Researcher: A tryptophan sits in a loop of this site, near two helical tyrosines. The target is an OmpR-family response regulator from Streptomyces, possibly just one domain, and the binder is a nanobody, numbered sequentially.

Target: MLVVGDLALDEENRRARRGGVWIRLTATEFELLRFLMRNPGRVLSKAQILDRVWNYDVSRRVNLVEIYISYVRRKIDTGGEPLIHTRRGAGYVFKPGESVIPAFRSPKADEGPDTD

Starting nanobody: QVQLVESGGGLVQAGGSLRLSCAASGSIYRVLEMGWYRQAPGKQREVVATSTILGKTNYADSVKGRFTISRDNDKNTVDLQMNNLKPEDTADYYCRAFIDTEDVPARDYWGQGTQVTVSS

Co-folded model of the target and the binder:
Amino acid sequence: MLVVGDLALDEENRRARRGGVWIRLTATEFELLRFLMRNPGRVLSKAQILDRVWNYDVSRRVNLVEIYISYVRRKIDTGGEPLIHTRRGAGYVFKPGESVIPAFRSPKADEGPDTD
Amino acid sequence: QVQLVESGGGLVQAGGSLRLSCAASGSIYRVLEMGWYRQAPGKQREVVATSTILGKTNYADSVKGRFTISRDNDKNTVDLQMNNLKPEDTADYYCRAFIDTEDVPARDYWGQGTQVTVSS
Repeated sequence: MLVVGDLALDEENRRARRGGVWIRLTATEFELLRFLMRNPGRVLSKAQILDRVWNYDVSRRVNLVEIYISYVRRKIDTGGEPLIHTRRGAGYVFKPGESVIPAFRSPKADEGPDTD
Repeated sequence: QVQLVESGGGLVQAGGSLRLSCAASGSIYRVLEMGWYRQAPGKQREVVATSTILGKTNYADSVKGRFTISRDNDKNTVDLQMNNLKPEDTADYYCRAFIDTEDVPARDYWGQGTQVTVSS
């Protein structure tokens, strides 16, 4: 299991677990989420995500990254704080503990990444 | 598996009209984009028209105002209404769809093609 913060990813069965709840993912949603979770705290550009998750030949006609980020957020944000954050003009980052209050002098990262 | 089946090709006089149809079937989770491509003898395959899941359409300059793409998300079909056809529209027309399935990352699927011949 790949674990970052309170989200665990079962790579063999292409599903995630959060708060004791199993979340099924399509193959594309799984690949996107896995790529983000393997790079915790690192901003990944739309171009990097397109290249890793999709064949570059087909990706240029659809705003695939934004669409699939939305699909994944909708599935994993149930019952927890947001884990995927937008960096406007730069891309996306998987960063536990950067909740609605992290820039608000959060003195303790109790929602911070619990990386192994 | 996913299959795309085209219909509606044939022989037509210049200035006439044809309607192409394509249906996607099989293990489909969602269809992100559908469209039509064409290839004339001795030329590279080119895009004719596309329609995204968000309803955005795009047309080749050579067909703007004459061709109209429409999509039925419930039936997973895409149609191409071709009006005021010209001899230079003669080509094999291919349906393309970008499809997300549960077991395979989203990718392109292609139909076998349908021939359109426009006589002068």

Modeller: All structures and changes in binding here are computed, and no measurement confirms them. Each design is compared with the best so far, called the reference.

Researcher: Which way does affinity move with L54E, in CDR2? The binder's Leu54 only grazes target Ile67.

Modeller: Upward, in the prediction, so this becomes the reference. The new glutamate makes no steady contact, though binder Phe98 now meets target Arg61. The contacts don't really explain the gain.

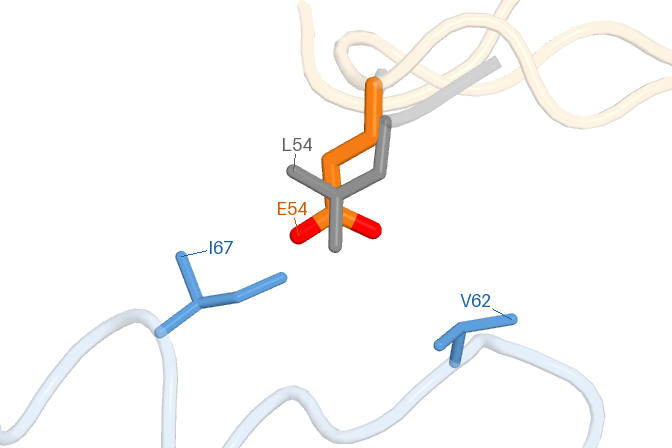
L54E near target Val62 and Ile67, with the old side chain gray, the new one orange and the target's residues blue. Dashes in these pictures mark polar contacts in a single prediction; the text goes by what most predictions agree on, which may be fewer bonds.

Researcher: Would ordering R96K/F98I give me a better binder? In CDR3, Arg96 lies near the target's like-charged Arg60 and Arg61, while Phe98 rests against its Val58, Arg61 and Leu64.

Modeller: No, a worse one is predicted, with no reliable pose. Isoleucine may cover that patch less well than a ring, but the swaps can't be separated.

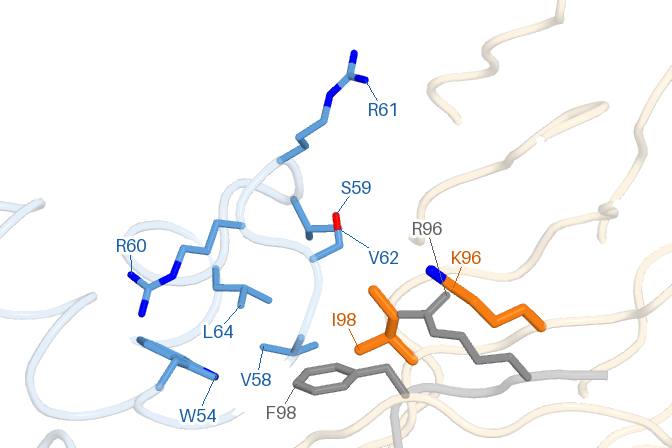
R96K/F98I near target Val58, Arg60, Arg61 and Leu64.

Researcher: Is binding worse or better with R96E/D100I? Besides Arg96, this replaces CDR3's Asp100, which hydrogen-bonds to target Thr26 and Tyr68.

Modeller: Far worse, as modelled, and the pose is uncertain. Glutamate might seem suited to the nearby arginines, but isoleucine cannot make Asp100's side-chain hydrogen bonds. Either swap could be responsible.

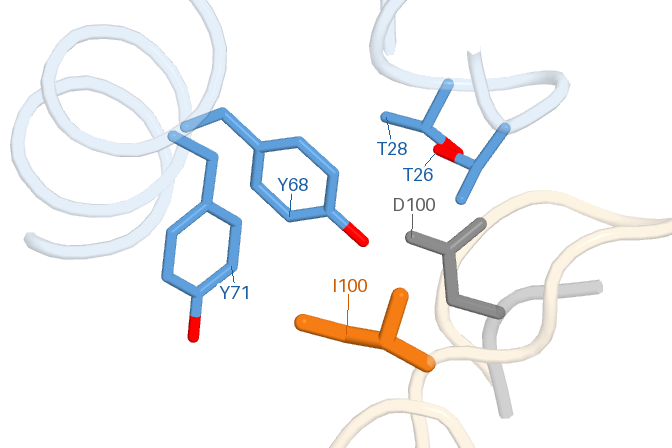
D100I near target Thr26, Thr28 and Tyr68.

Researcher: Where does affinity go with I53N/D100G/P105A? Alongside Asp100, it changes CDR2's Ile53, which brushes target Tyr71, and CDR3's Pro105, which rests on target Ala27.

Modeller: Steeply downward, by prediction, again without a trustworthy pose. Losing Asp100's hydrogen bonds is a plausible cause, and adding glycine while removing proline could also loosen the loop.

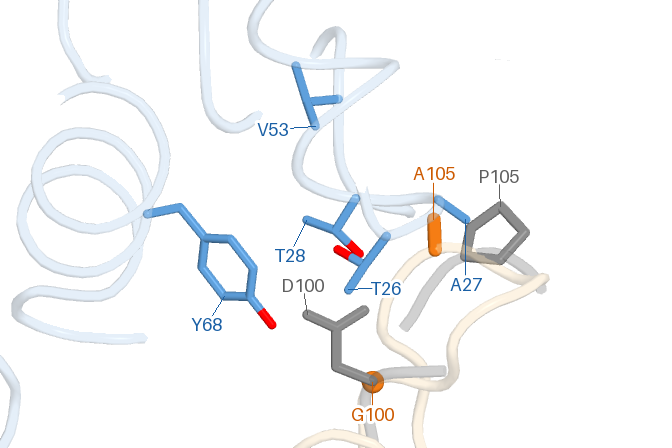
D100G/P105A near target Thr26, Ala27 and Tyr68.

Researcher: Should I order L32I/K56T/E102Y? CDR1's Leu32 sits against target Tyr68, CDR2's Lys56 has no lasting contact, and CDR3's Glu102 skims target Arg14, Arg24, Thr26 and Ala27.

Modeller: Yes, it is predicted to bind far better and becomes the reference. Binder Tyr102 lies across target Arg24, Leu25 and Thr26, with a backbone hydrogen bond to Arg14. Ile32 reaches both target tyrosines, while Thr56 stays clear. The broader packing probably helps, though this design can't divide the credit.

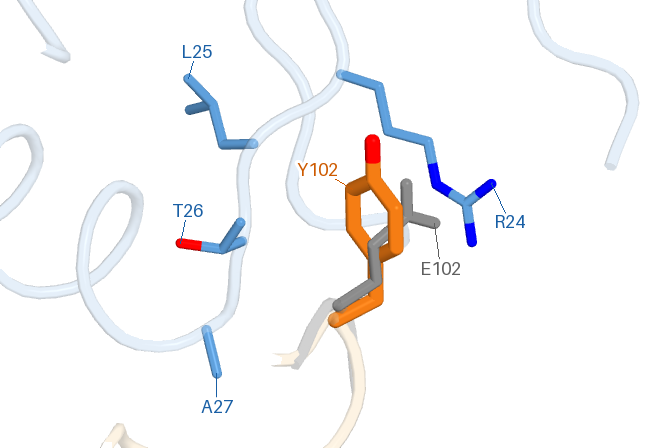
E102Y near target Arg24, Leu25 and Thr26.

Researcher: Is Y29F/R30I/Y102E worse or better? In CDR1, Tyr29 touches target Thr26 and hydrogen-bonds to Lys75, while Arg30 forms a salt bridge with target Glu29 and leans on Tyr71. Binder Tyr102 covers the stretch you just described.

Modeller: Far worse, computationally. The Lys75 bond and Glu29 bridge disappear, and binder Glu102 trades the ring's packing for a salt bridge with target Arg24. Any of these losses could matter.

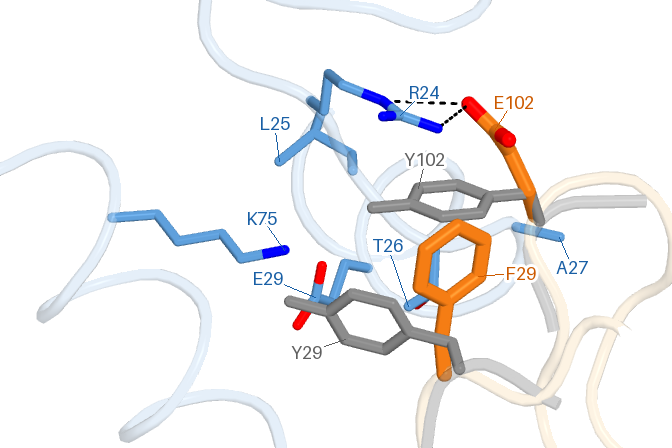
Y29F/Y102E near target Arg24, Thr26 and Lys75.

Researcher: Which way does R30I alone move affinity, given Arg30's contacts with target Glu29 and Tyr71?

Modeller: Sharply downward, the prediction says. Isoleucine still touches Tyr71 but cannot pair with Glu29, which suggests that the charge matters.

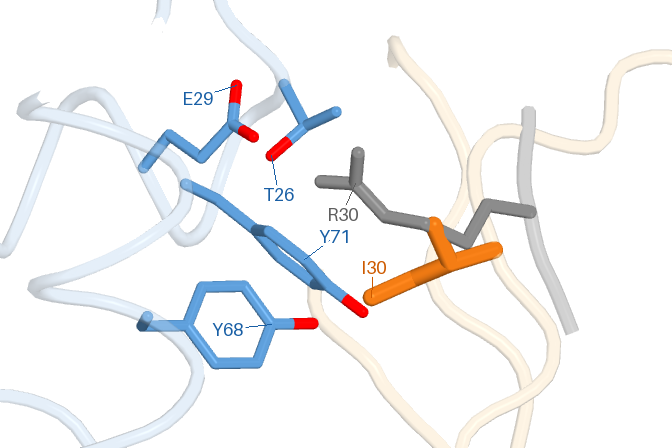
R30I near target Glu29 and Tyr71.

Researcher: Would R30F, putting a ring where the arginine meets those same residues, give me a better binder?

Modeller: No, a much worse one is expected. Phenylalanine also keeps the Tyr71 contact and loses the salt bridge. A larger hydrophobic group apparently cannot replace the charge.

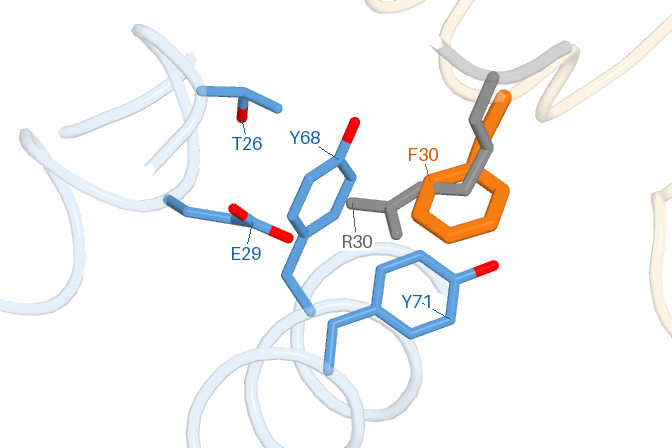
R30F near target Glu29 and Tyr71.

Researcher: Is binding worse or better with Y29D/T101L/D103N? Binder Tyr29 contacts target Thr26 and Lys75. In CDR3, Thr101 pairs backbone to backbone with target Ala27, and Asp103 grazes Arg14 and Ala27.

Modeller: Predicted binding is far worse. Binder Asp29 hardly reaches Thr26 and misses Lys75, and Leu101 has no steady contact. Asn103 gains a hydrogen bond to target Arg14, seemingly too little to offset the losses.

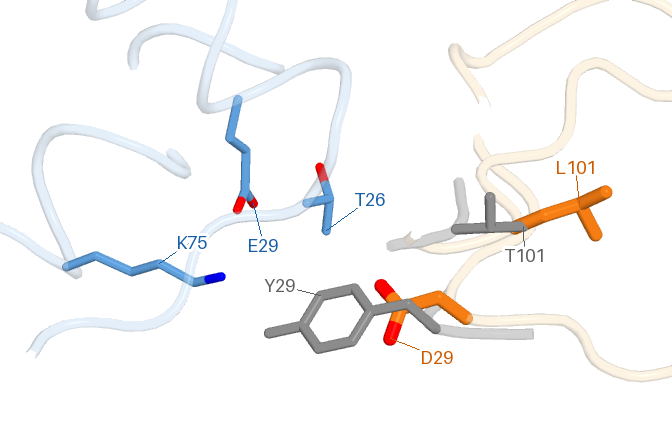
Y29D/T101L near target Thr26, Glu29 and Lys75.

Researcher: Where does R30N/Y102H take affinity? Those binder positions hold the bridge to target Glu29 and the packing from Arg24 to Thr26.

Modeller: A long way down, in the model. Asn30 hydrogen-bonds to target Tyr71 and His102 makes a backbone bond with Ala27, but the bridge and the packing are gone. Neutral asparagine and the smaller ring may both be poor substitutes.

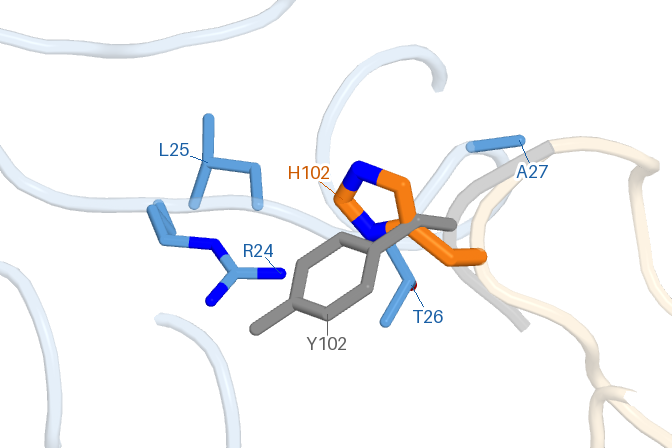
Y102H near target Arg24, Leu25, Thr26 and Ala27.

Researcher: Would ordering I53L improve on what I have? Binder Ile53 only brushes target Tyr71.

Modeller: No, an equivalent binder is predicted, so the reference stays. Leucine touches Tyr71 just as lightly, probably leaving little for the changed shape to affect.

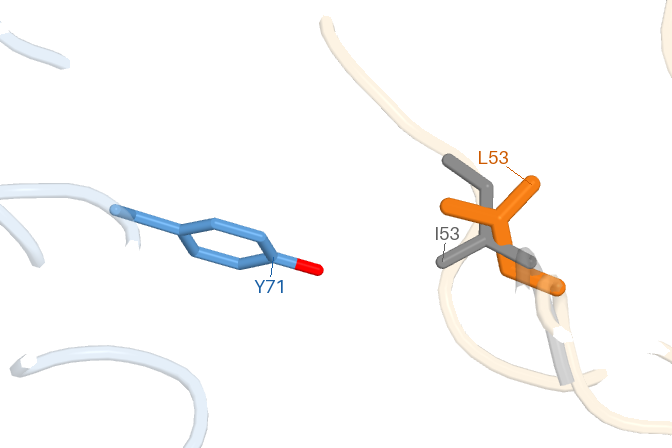
I53L near target Tyr71.

Researcher: Is D103T/A106L worse or better? In CDR3, Asp103 skims target Arg14 and Ala27, and Ala106 hydrogen-bonds through its backbone to target Thr28.

Modeller: Better, as computed, making it the new reference. Leu106 keeps that bond and nestles against target Trp54 and Leu64, while Thr103's backbone bonds to Arg14. Binder Phe98 gives up its contacts with Leu64 and Arg61. Leucine covering that hydrophobic patch is a likely reason, though neither swap appears alone.

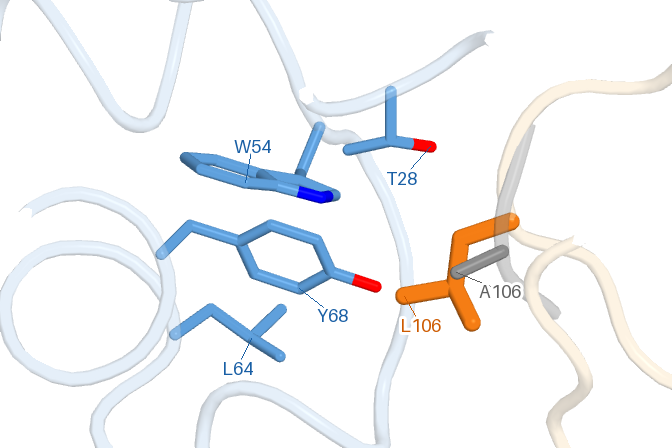
A106L near target Thr28, Trp54 and Leu64.

Researcher: Which way does affinity move with R30I/Y102E/V104K? Binder Arg30 still bridges to target Glu29, Tyr102 covers Arg24 through Thr26, and CDR3's Val104 just touches Ala27.

Modeller: Far downward, by prediction, with no dependable pose. Removing both the bridge and the ring could account for that, so lysine's effect is unknown.

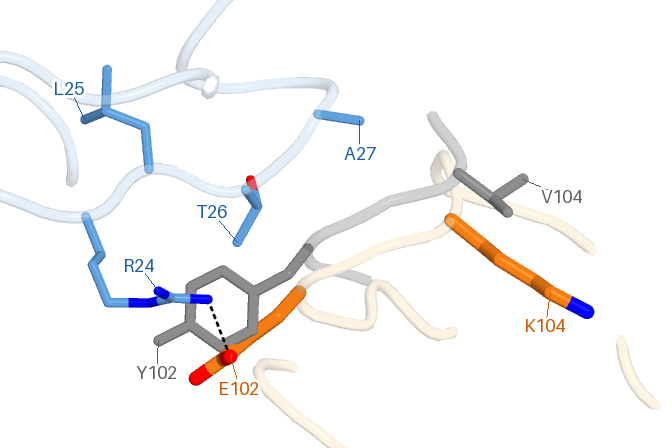
Y102E/V104K near target Arg24, Thr26 and Ala27.

Researcher: Would R30I by itself give a better binder on this reference, where Arg30 again meets target Glu29 and Tyr71?

Modeller: No, the prediction is far worse. Ile30 retains only Tyr71, and binder Arg96 also loses a salt bridge with target Asp57. The added CDR3 packing doesn't seem to make the Glu29 bridge dispensable.

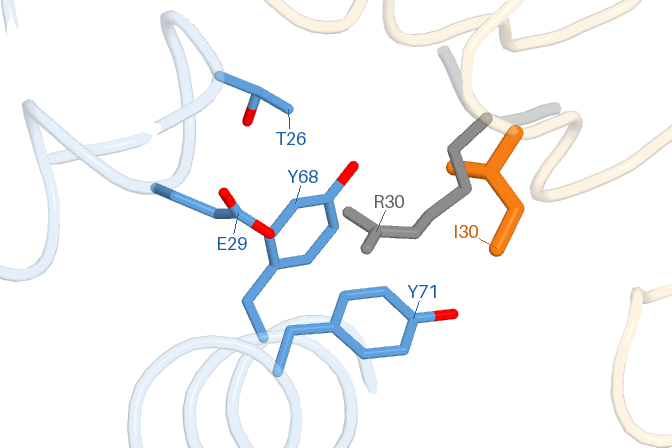
R30I near target Glu29, Tyr68 and Tyr71.

Researcher: Is binding worse or better with T101S/Y102E? Binder Thr101 has its backbone bond to target Ala27, and Tyr102 lies over Arg24, Leu25 and Thr26.

Modeller: Much worse, as modelled. Ser101 preserves the backbone bond, while Glu102 bridges to target Arg24 and also bonds to Ala27. The missing ring is the likelier cause.

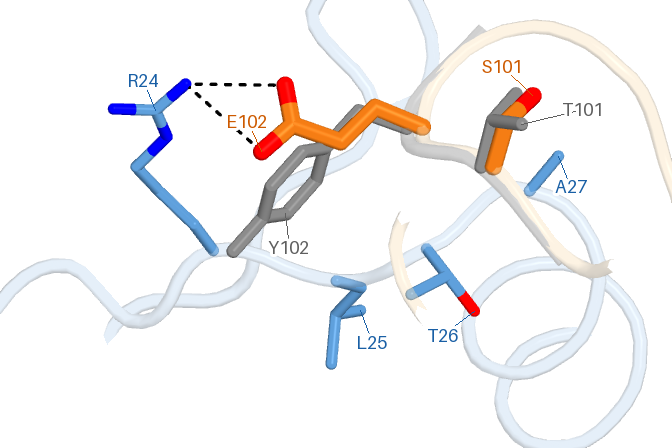
T101S/Y102E near target Arg24, Leu25 and Ala27.

Researcher: Where does affinity go with Y102E alone, replacing the tyrosine over that same stretch?

Modeller: Steeply downward, in the prediction. Glutamate again bonds to target Arg24 and Ala27 but loses the packing, and binder Arg96's bridge to target Asp57 goes too. An exposed salt bridge competes with water, so it may be worth less here than the surface a tyrosine buries.

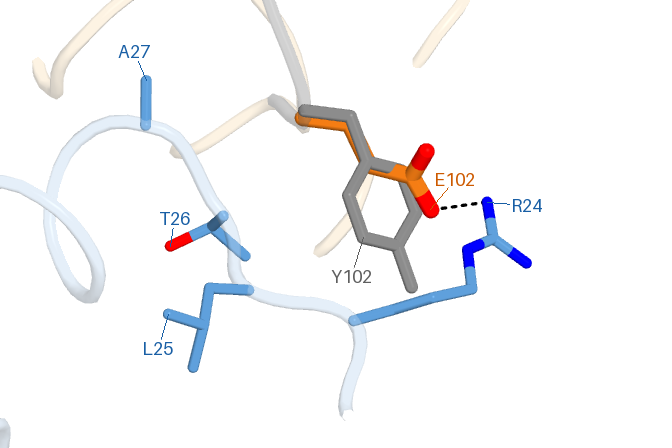
Y102E near target Arg24, Leu25, Thr26 and Ala27.

Researcher: Which design is best overall?

Modeller: The one carrying L32I/L54E/K56T/E102Y/D103T/A106L. It has a confidently modelled interface and is predicted to bind far better than the start.

Final nanobody: QVQLVESGGGLVQAGGSLRLSCAASGSIYRVIEMGWYRQAPGKQREVVATSTIEGTTNYADSVKGRFTISRDNDKNTVDLQMNNLKPEDTADYYCRAFIDTYTVPLRDYWGQGTQVTVSS

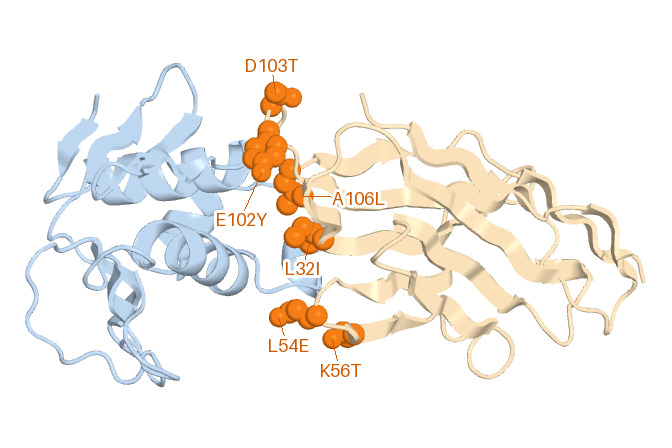
The whole final complex, with the target pale blue, the binder pale orange and side chains that differ from the start as orange spheres.

Researcher: So what does this target want from a binder?

Modeller: The predictions most clearly favor arginine at binder position 30, pairing with target Glu29 beside Tyr71, and tyrosine at 102, covering target Arg24 through Thr26. They disfavor isoleucine or phenylalanine at 30 and glutamate at 102, even though that glutamate can form a salt bridge.

With less certainty, since these positions only change in groups, they favor leucine at 106 against target Trp54 and Leu64, isoleucine at 32 against Tyr68, and aspartate at 100 to hydrogen-bond with Thr26, Thr28 and Tyr68. They also lean toward keeping the binder's Tyr29, Arg96 and Phe98, and its backbone bond from position 101 to target Ala27. Position 53 accepts either isoleucine or leucine, and glutamate beats leucine at 54 for unclear reasons. Above all, the predictions argue against giving up the Glu29 bridge for hydrophobic contact, or the Tyr102 packing for a charge pair.